Researcher: Which surface does the binder cover? The target is a GYF domain-containing protein from Rhodobacterales, and the binder is a nanobody, numbered sequentially rather than by an antibody scheme.

Target: MEKVWHLAVAGEVSGPFSKAALGRKVTDGSLTRETHVWTPGQDGWIRAGEVDELARLFTVLPPPPPPPA

Starting nanobody: QVQLQESGGGLVQAGGSLRLSCAASGSISSFHYVGWYRQAPGKEREFVAGISRGGELQYADSVKGRFTISRDNAKNTVYLQMNSLKPEDTAVYYCAVMLRRSGSGGPSDGDLRIYWGQGTQVTVSS

Predicted complex (target, then binder):
């Protein structure tokens, strides 16, 4: 069974999500390095950018936004 | 502090059913998340089923259609109905709740605490 993750955002717990689902959330901006995540076996909630297993999700920078019109 | 006590485990033949209960010392309607997790020997603890704060139910793919999570707020109890049990369901089953610790600093999401029960053994013989 693949490892699954919970997110905590503004006092709300969501998930569980697969690592693939987390990758999609990084892409759409709903998961950032500062988002608290938890998976069974982890001691408490840790910022996603500090979880070694998730580190590769954050190594690709998004393209810059277009300039305002 | 939240105290959780699981019950209802045991030895059962493949294809059988068990109903696990998790009695909580705090009001379950106030928890940010409530879930069942399991751990087989030599394996990491894995998610089985959960109830979000808004009442949405989630299940691991391996148990969908066979297990049902529910809660009874009046009895302050969470249940896991396990049907069509298989030998691979053999594990210690733990309930867990997530809630913000009273008196902790600020509104940080890192202040959510995870509280675990002691676990109940489920053994499914072939």
């Amino acid at each position: 069974m693949e490892k699954v993750w919970h997110l905590a955002v503004a006092g709300e717990v969501s998930g569980p999500f697969s690592k693939a689902a987390l990758g999609r959330k990084v892409t759409d901006g709903s998961l950032t390095r500062e988002t608290h995540v938890w998976t069974p076996g982890q001691d408490g909630w840790i910022r996603a950018g500090e979880v070694d297993e998730l580190a590769r999700l954050f190594t690709v920078l998004p393209p810059p936004p277009p300039p305002p019109a | 502090q939240v105290q959780l006590q699981e019950s209802g485990g045991g030895l059962v033949q493949a294809g059988g059913s068990l109903r696990l209960s998790c009695a909580a010392s705090g009001s379950i309607s106030s928890f940010h998340y409530v879930g069942w997790y399991r751990q087989a020997p030599g394996k990491e603890r894995e998610f089985v089923a959960g109830i979000s704060r808004g009442g949405e139910l989630q299940y691991a793919d391996s148990v969908k259609g066979r297990f049902t999570i529910s809660r009874d707020n009046a009895k302050n109890t969470v249940y896991l109905q396990m049907n069509s049990l298989k030998p691979e369901d053999t594990a210690v089953y733990y309930c867990a709740v997530m809630l913000r610790r009273s008196g902790s600093g600020g509104p940080s999401d890192g202040d959510l605490r995870i509280y675990w029960g002691q676990g109940t053994q489920v053994t499914v013989s072939s």

Modeller: It covers a face of strands and loops bearing the target's His6, Trp38 and Trp45, along with the stretch from Ala8 to Pro16. All structures and binding effects here are computed predictions, not measurements. Mutated residues always belong to the binder, and the partners they touch to the target.

Researcher: The first candidate combines Y33R, S108Q, D109P and L112D. Tyr33 in CDR1 rests against target His6 and Val13. In CDR3, Ser108 has no steady partner and Leu112 meets Trp45, while Asp109 touches Ala8, Val9 and His36 and hydrogen-bonds to the backbone of Ala10 and Gly11.

Modeller: Predicted binding is far weaker, and no reliable pose emerges. Three contacting side chains change together, so the blame cannot be assigned.

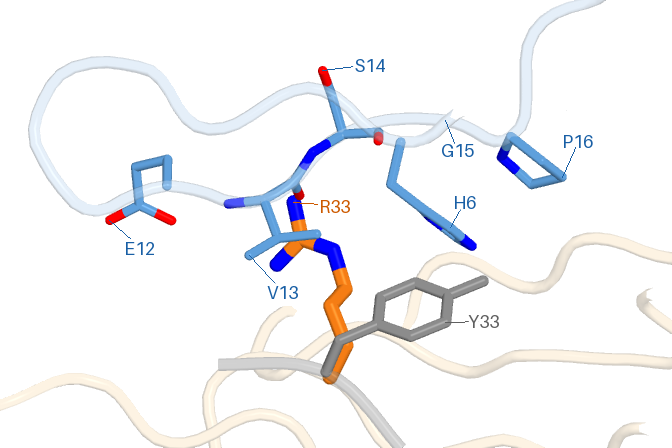
Y33R laid onto the earlier pose near target His6 and Val13, with the old side chain gray, the new one orange and target residues blue. The close-ups each come from a single predicted structure, whose polar contacts are dashed; some don't hold up in repeat predictions, and the text doesn't count them.

Researcher: What about Y33H, S108G, D109S and I114V? Ile114, also in CDR3, lies against target Trp38 and Trp45.

Modeller: This ranks far worse than the start, with the binder's placement uncertain. Serine may be too short to replace aspartate's backbone bonds, but that mutation is not isolated.

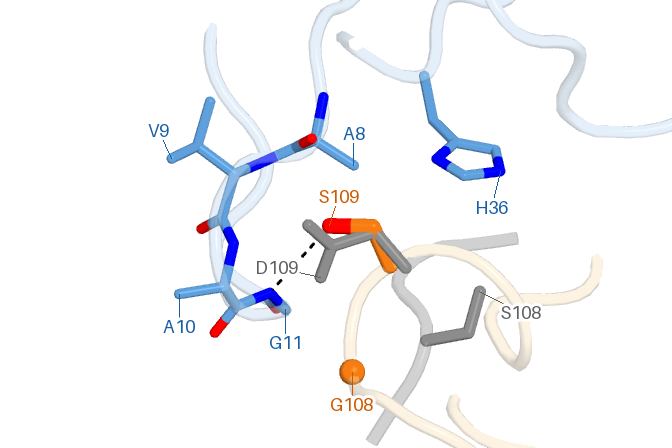
D109S and S108G beside target Ala10, Gly11 and His36.

Researcher: And Y33S alone, replacing the ring that meets His6 and Val13?

Modeller: It is strongly disfavored by the calculation, which finds no dependable pose. Since one mutation suffices, the ring probably anchors the binder here.

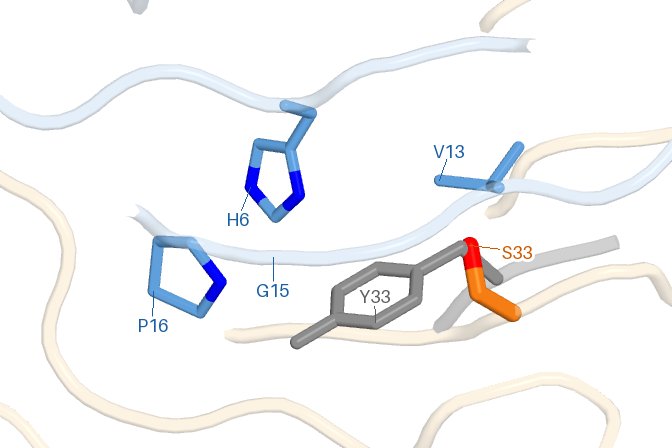
Y33S laid onto the earlier pose near target His6 and Val13.

Researcher: Next come Y33F, R53K, R100Q and S108N. Arg53 in CDR2 grazes target Gly11 and Glu12, and Arg100 in CDR3 grazes Gly11.

Modeller: The candidate is predicted to bind worse. Phe33 keeps His6 but loses Val13, Lys53 and Gln100 lack steady partners, and Asn108 just reaches His36. Binder His32 gains packing on Val13, and Leu112 a backbone hydrogen bond to Trp45, apparently without offsetting the losses.

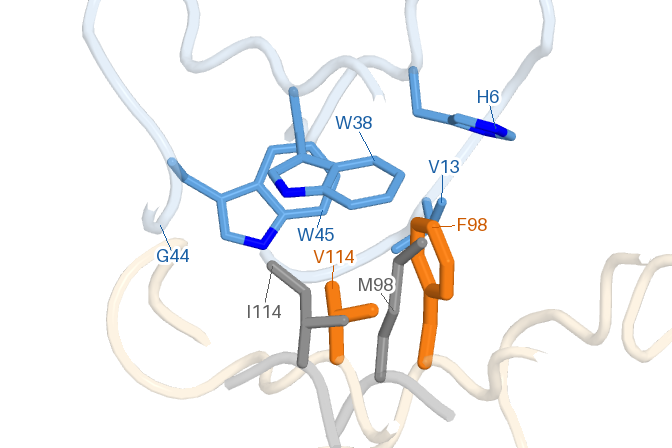
M98F and I114V, the mutations in the following question, near target His6, Val13, Trp38 and Trp45.

Researcher: How do M98F, S108R, D109P and I114V fare on the starting design? Met98 in CDR3 sits among target His6, Val13, Trp38 and Trp45.

Modeller: They are computed to be highly unfavorable, leaving no trustworthy pose. Proline cannot reproduce the side-chain hydrogen bonds of Asp109, which may contribute.

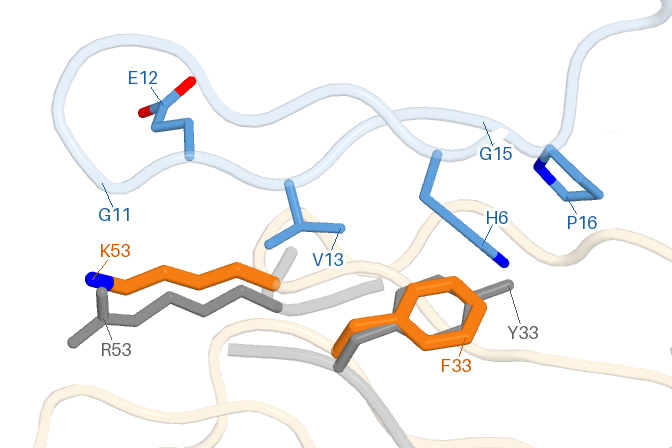
Y33F and R53K, from the preceding candidate, near target His6, Glu12 and Val13.

Researcher: Consider S108T, D109I, G110K and L112F, all in CDR3. Gly110 lightly touches target His36 and Trp45.

Modeller: Predicted binding is much weaker, and the pose is unresolved. Lost hydrogen bonds or added bulk could be responsible. The starting design remains the current lead.

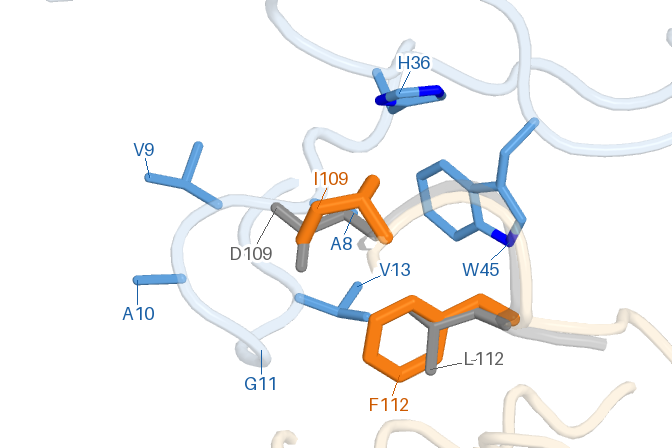
D109I and L112F near target Ala10, Gly11, His36 and Trp45.

Researcher: What does H32T do? His32 in CDR1 only brushes target Gly11 and Val13.

Modeller: It ranks better and becomes the current lead. Thr32 hydrogen-bonds to the Gly11 backbone and packs against Val13. Binder Tyr33 gains a bond to the Gly15 backbone, and Arg53 a salt bridge with Glu12, while framework Glu44 loses Lys3 and Phe47 loses Val4. Threonine may let the loops settle closer to this stretch.

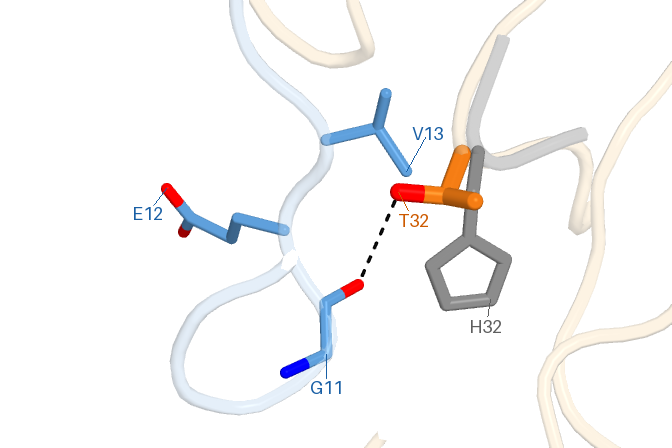
H32T beside target Gly11, Glu12 and Val13.

Researcher: With Thr32 kept, what about Q58Y? Gln58 in CDR2 skims target Gly15 and Pro16.

Modeller: The calculation favors it, so it joins the current lead. Tyr58 lies across Ser14, Gly15 and Phe17, although binder Arg45 loses Pro40 and Ile114 loses Trp45. Glycine leaves the backbone exposed, which plausibly suits a broad, flat ring.

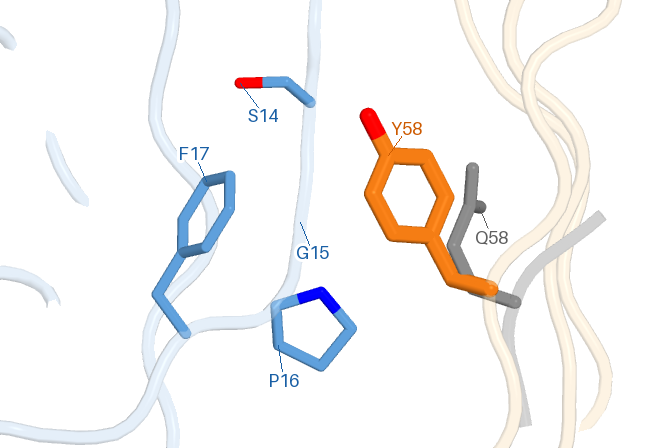
Q58Y beside target Ser14, Gly15, Pro16 and Phe17.

Researcher: And S52P? Ser52 in CDR2 makes marginal contact with target Val13.

Modeller: That is predicted to bind worse. Pro52 grazes Val13 and Gly15. Binder Phe47 regains Val4, but Tyr33 loses its backbone bond and Tyr58 trades Ser14 and Phe17 for Pro16. In this setting, proline's rigidity may displace both tyrosines.

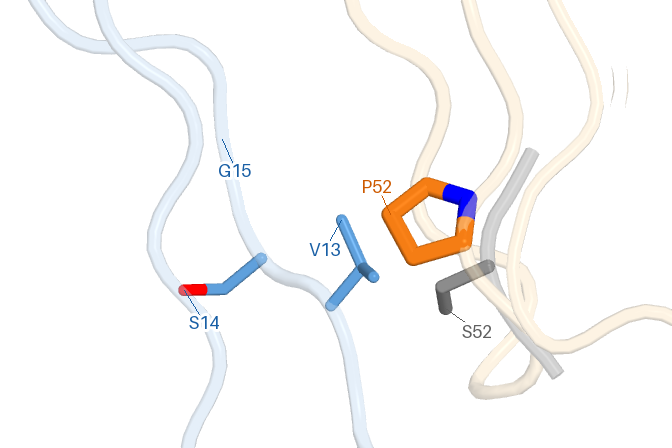
S52P near target Val13, Ser14 and Gly15.

Researcher: What about T32Y? In the current lead, Thr32 bonds to the backbone of target Gly11 and Val13 and rests on Val13.

Modeller: It ranks far worse. Tyr32 packs against Gly11 but makes neither bond. The ring is probably too bulky for this spot, and new packing by binder Tyr58 and Ile114 does not compensate.

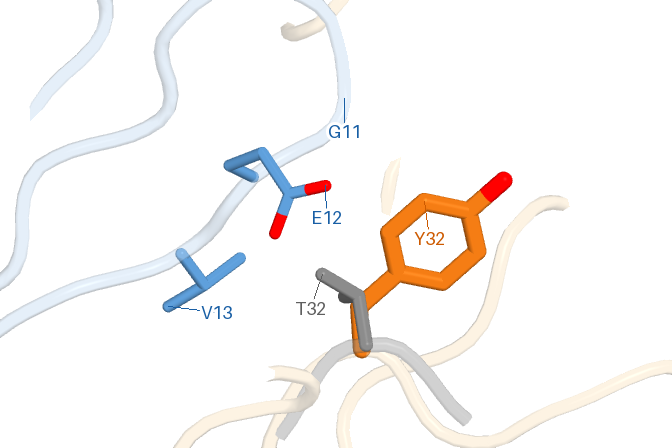
T32Y beside target Gly11, Glu12 and Val13.

Researcher: Suppose T32Y comes with G54R, Y58N and S102R. Gly54 in CDR2 and Ser102 in CDR3 have no steady partners, while Tyr58 covers target Ser14, Gly15 and Phe17.

Modeller: The set is heavily disfavored by the calculation. Arg54 forms a salt bridge with Glu12, but Tyr32 meets only Gly11, Asn58 only Pro16, and Arg102 nothing consistently. The losses at 32 and 58 likely outweigh the bridge.

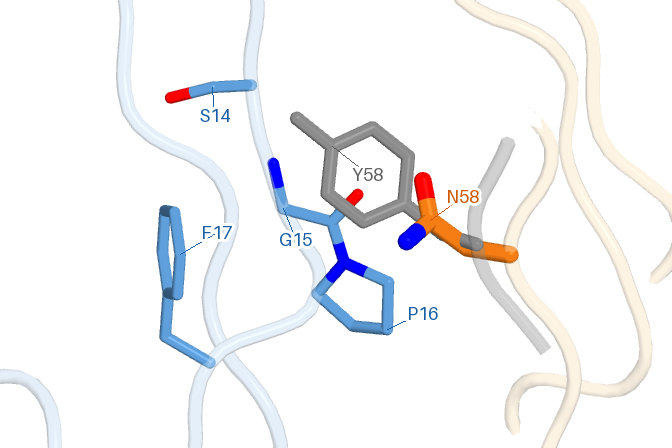
Y58N near target Ser14, Gly15, Pro16 and Phe17.

Researcher: And Y58K alone, at that same patch?

Modeller: Predicted binding is weaker. Lys58 touches only Pro16, suggesting that a flexible chain cannot cover the surface as the ring does.

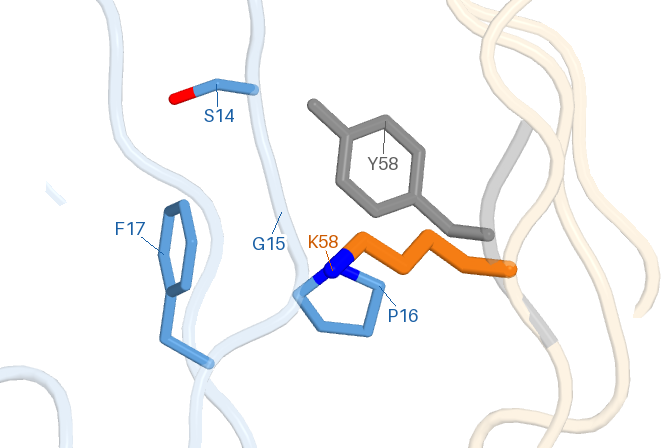
Y58K near target Ser14, Gly15, Pro16 and Phe17.

Researcher: Take T32Q, S52T, Y58N and M98F. The old residues at 32, 52 and 98 all border target Val13, and Tyr58 lies over Gly15.

Modeller: This is predicted to bind far worse. Gln32 and Thr52 make only glancing contacts. Asn58 bonds to the Gly15 backbone and touches Gly15 and Pro16, while Phe98 keeps methionine's partners. The contacts point toward 32 and 58, without isolating either.

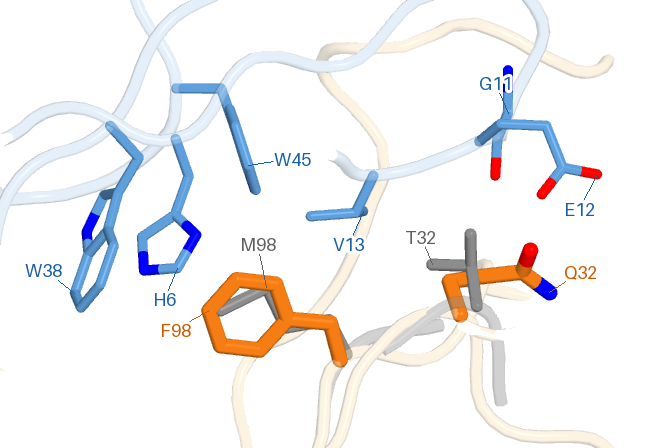
M98F and T32Q near target His6, Gly11, Val13, Trp38 and Trp45.

Researcher: What happens with R100F? Arg100 now brushes target Ala10 and Gly11.

Modeller: It ranks about the same and is not kept. Phe100 packs against Gly11 and binder Arg53 bonds to that residue's backbone, but Thr32 loses both backbone bonds. The gains and losses may cancel.

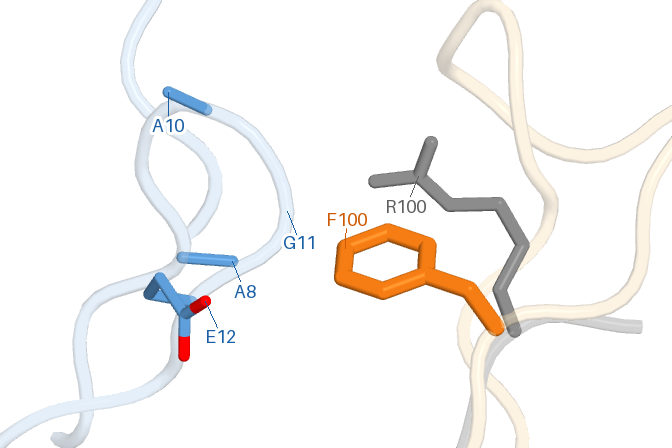
R100F beside target Ala10 and Gly11.

Researcher: And Y33V? Tyr33 currently contacts target His6, Val13 and Gly15, bonding to the Gly15 backbone.

Modeller: It is computed to be very unfavorable, with no credible pose. Hydrophobic character alone seems insufficient, since valine lacks both tyrosine's reach and its hydroxyl.

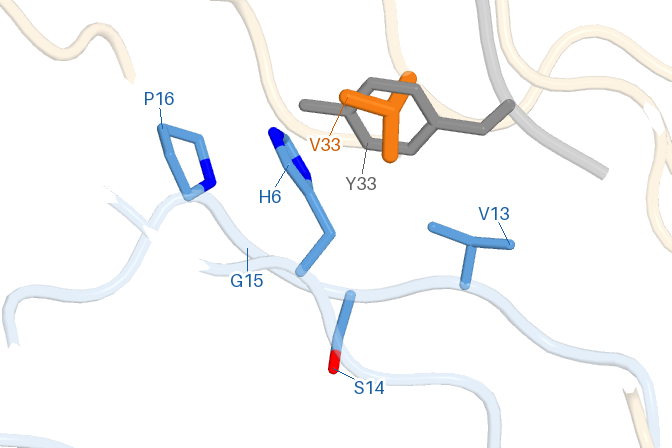
Y33V near target His6, Val13 and Gly15.

Researcher: How about T32R, S52P, G54R and R100F together? Thr32 holds the target backbone at Gly11 and Val13, Ser52 and Arg100 make light contacts, and Gly54 has none.

Modeller: Predicted binding is stronger, and all four enter the current lead. Arg32 keeps a bond to the Gly11 backbone, Pro52 grazes Val13, Arg54 forms a salt bridge with Glu12, and Phe100 rests on Gly11. Binder Tyr58 adds Pro16, and Ile114 regains Trp45. The extra charge pairing may help, but no single mutation can take the credit. Alone, S52P is unfavorable and R100F neutral, so context appears to matter.

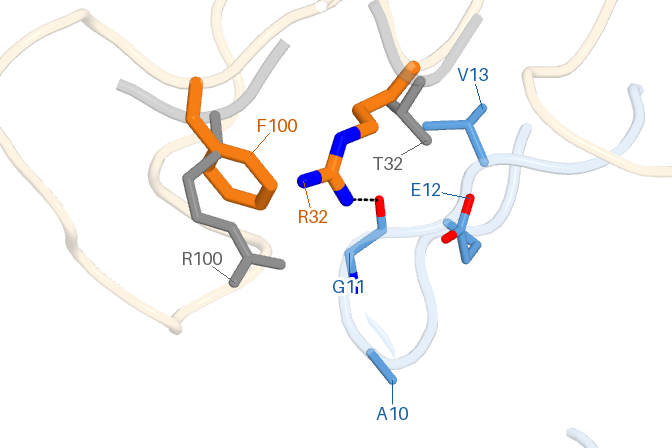
T32R and R100F near target Ala10, Gly11, Glu12 and Val13.

Researcher: What does S108D do on that background? Ser108 just reaches target His36.

Modeller: Predicted binding is essentially unchanged, so serine stays. Asp108 touches His36 just as lightly, suggesting a peripheral position.

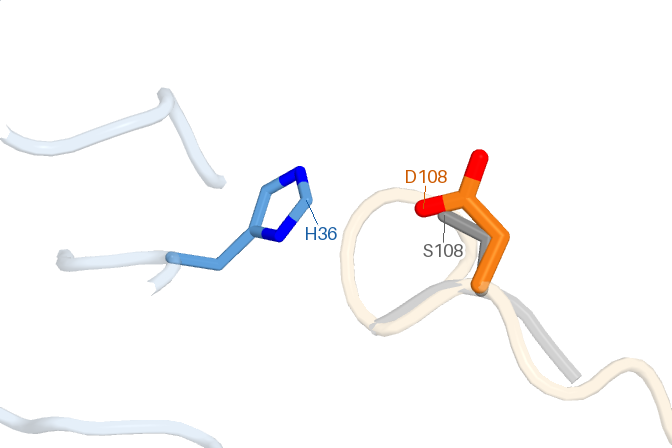
S108D beside target His36.

Researcher: And R32Q, S108R, D109P and I114V? Arg32 and Asp109 both bond to the target backbone around Gly11, Ser108 skims His36, and Ile114 meets Trp38 and Trp45.

Modeller: The candidate ranks far worse. Gln32 touches Val13, Arg108 has no steady partner, Pro109 keeps only His36, and Val114 only Trp38. Losing the bonds to the Ala10 and Gly11 loop is a likely cause, perhaps alongside reduced packing.

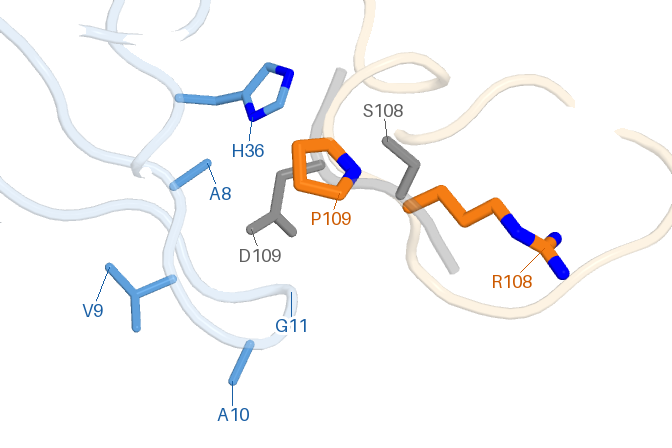
D109P and S108R near target Ala10, Gly11 and His36.

Researcher: Which design ranks best overall?

Modeller: The one carrying H32R, S52P, G54R, Q58Y and R100F relative to the start. It is predicted to bind far better than the starting design, with a confidently modelled interface.

Final nanobody: QVQLQESGGGLVQAGGSLRLSCAASGSISSFRYVGWYRQAPGKEREFVAGIPRRGELYYADSVKGRFTISRDNAKNTVYLQMNSLKPEDTAVYYCAVMLFRSGSGGPSDGDLRIYWGQGTQVTVSS

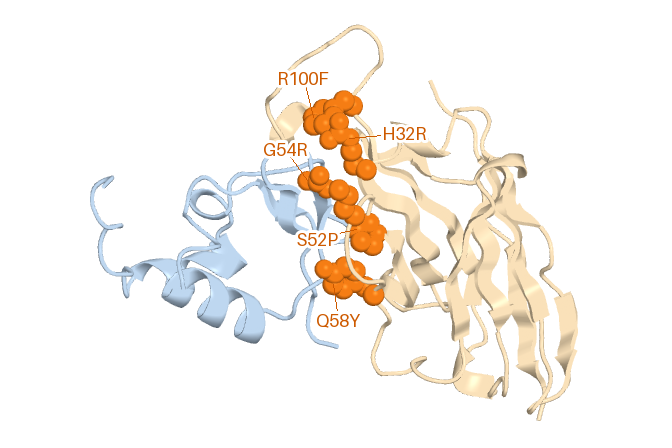
The whole final complex, with the target pale blue, the binder pale orange and side chains that differ from the start as orange spheres.

Researcher: So what does this target want from a binder?

Modeller: The predictions favor tyrosines at binder positions 33 and 58, covering target His6 and the run from Val13 to Phe17, both bonding to the Gly15 backbone. They also favor side chains that hydrogen-bond to the backbone of the target's Ala10 and Gly11 loop: threonine or arginine at 32, and apparently Asp109, though it is only ever replaced alongside other mutations. Binder Arg53 and Arg54 complement the negative charge of target Glu12.

Hydrophobic packing completes the interface. Binder Met98, Leu112 and Ile114, with framework Tyr37, Phe47 and Trp116, cover the target's His6, Trp38 and Trp45.

The predictions argue against small residues at 33, tyrosine at 32 and lysine at 58, and every combination that removes Asp109 ranks far worse. Pro52 and Phe100 are favored only as part of their combination with Arg32 and Arg54.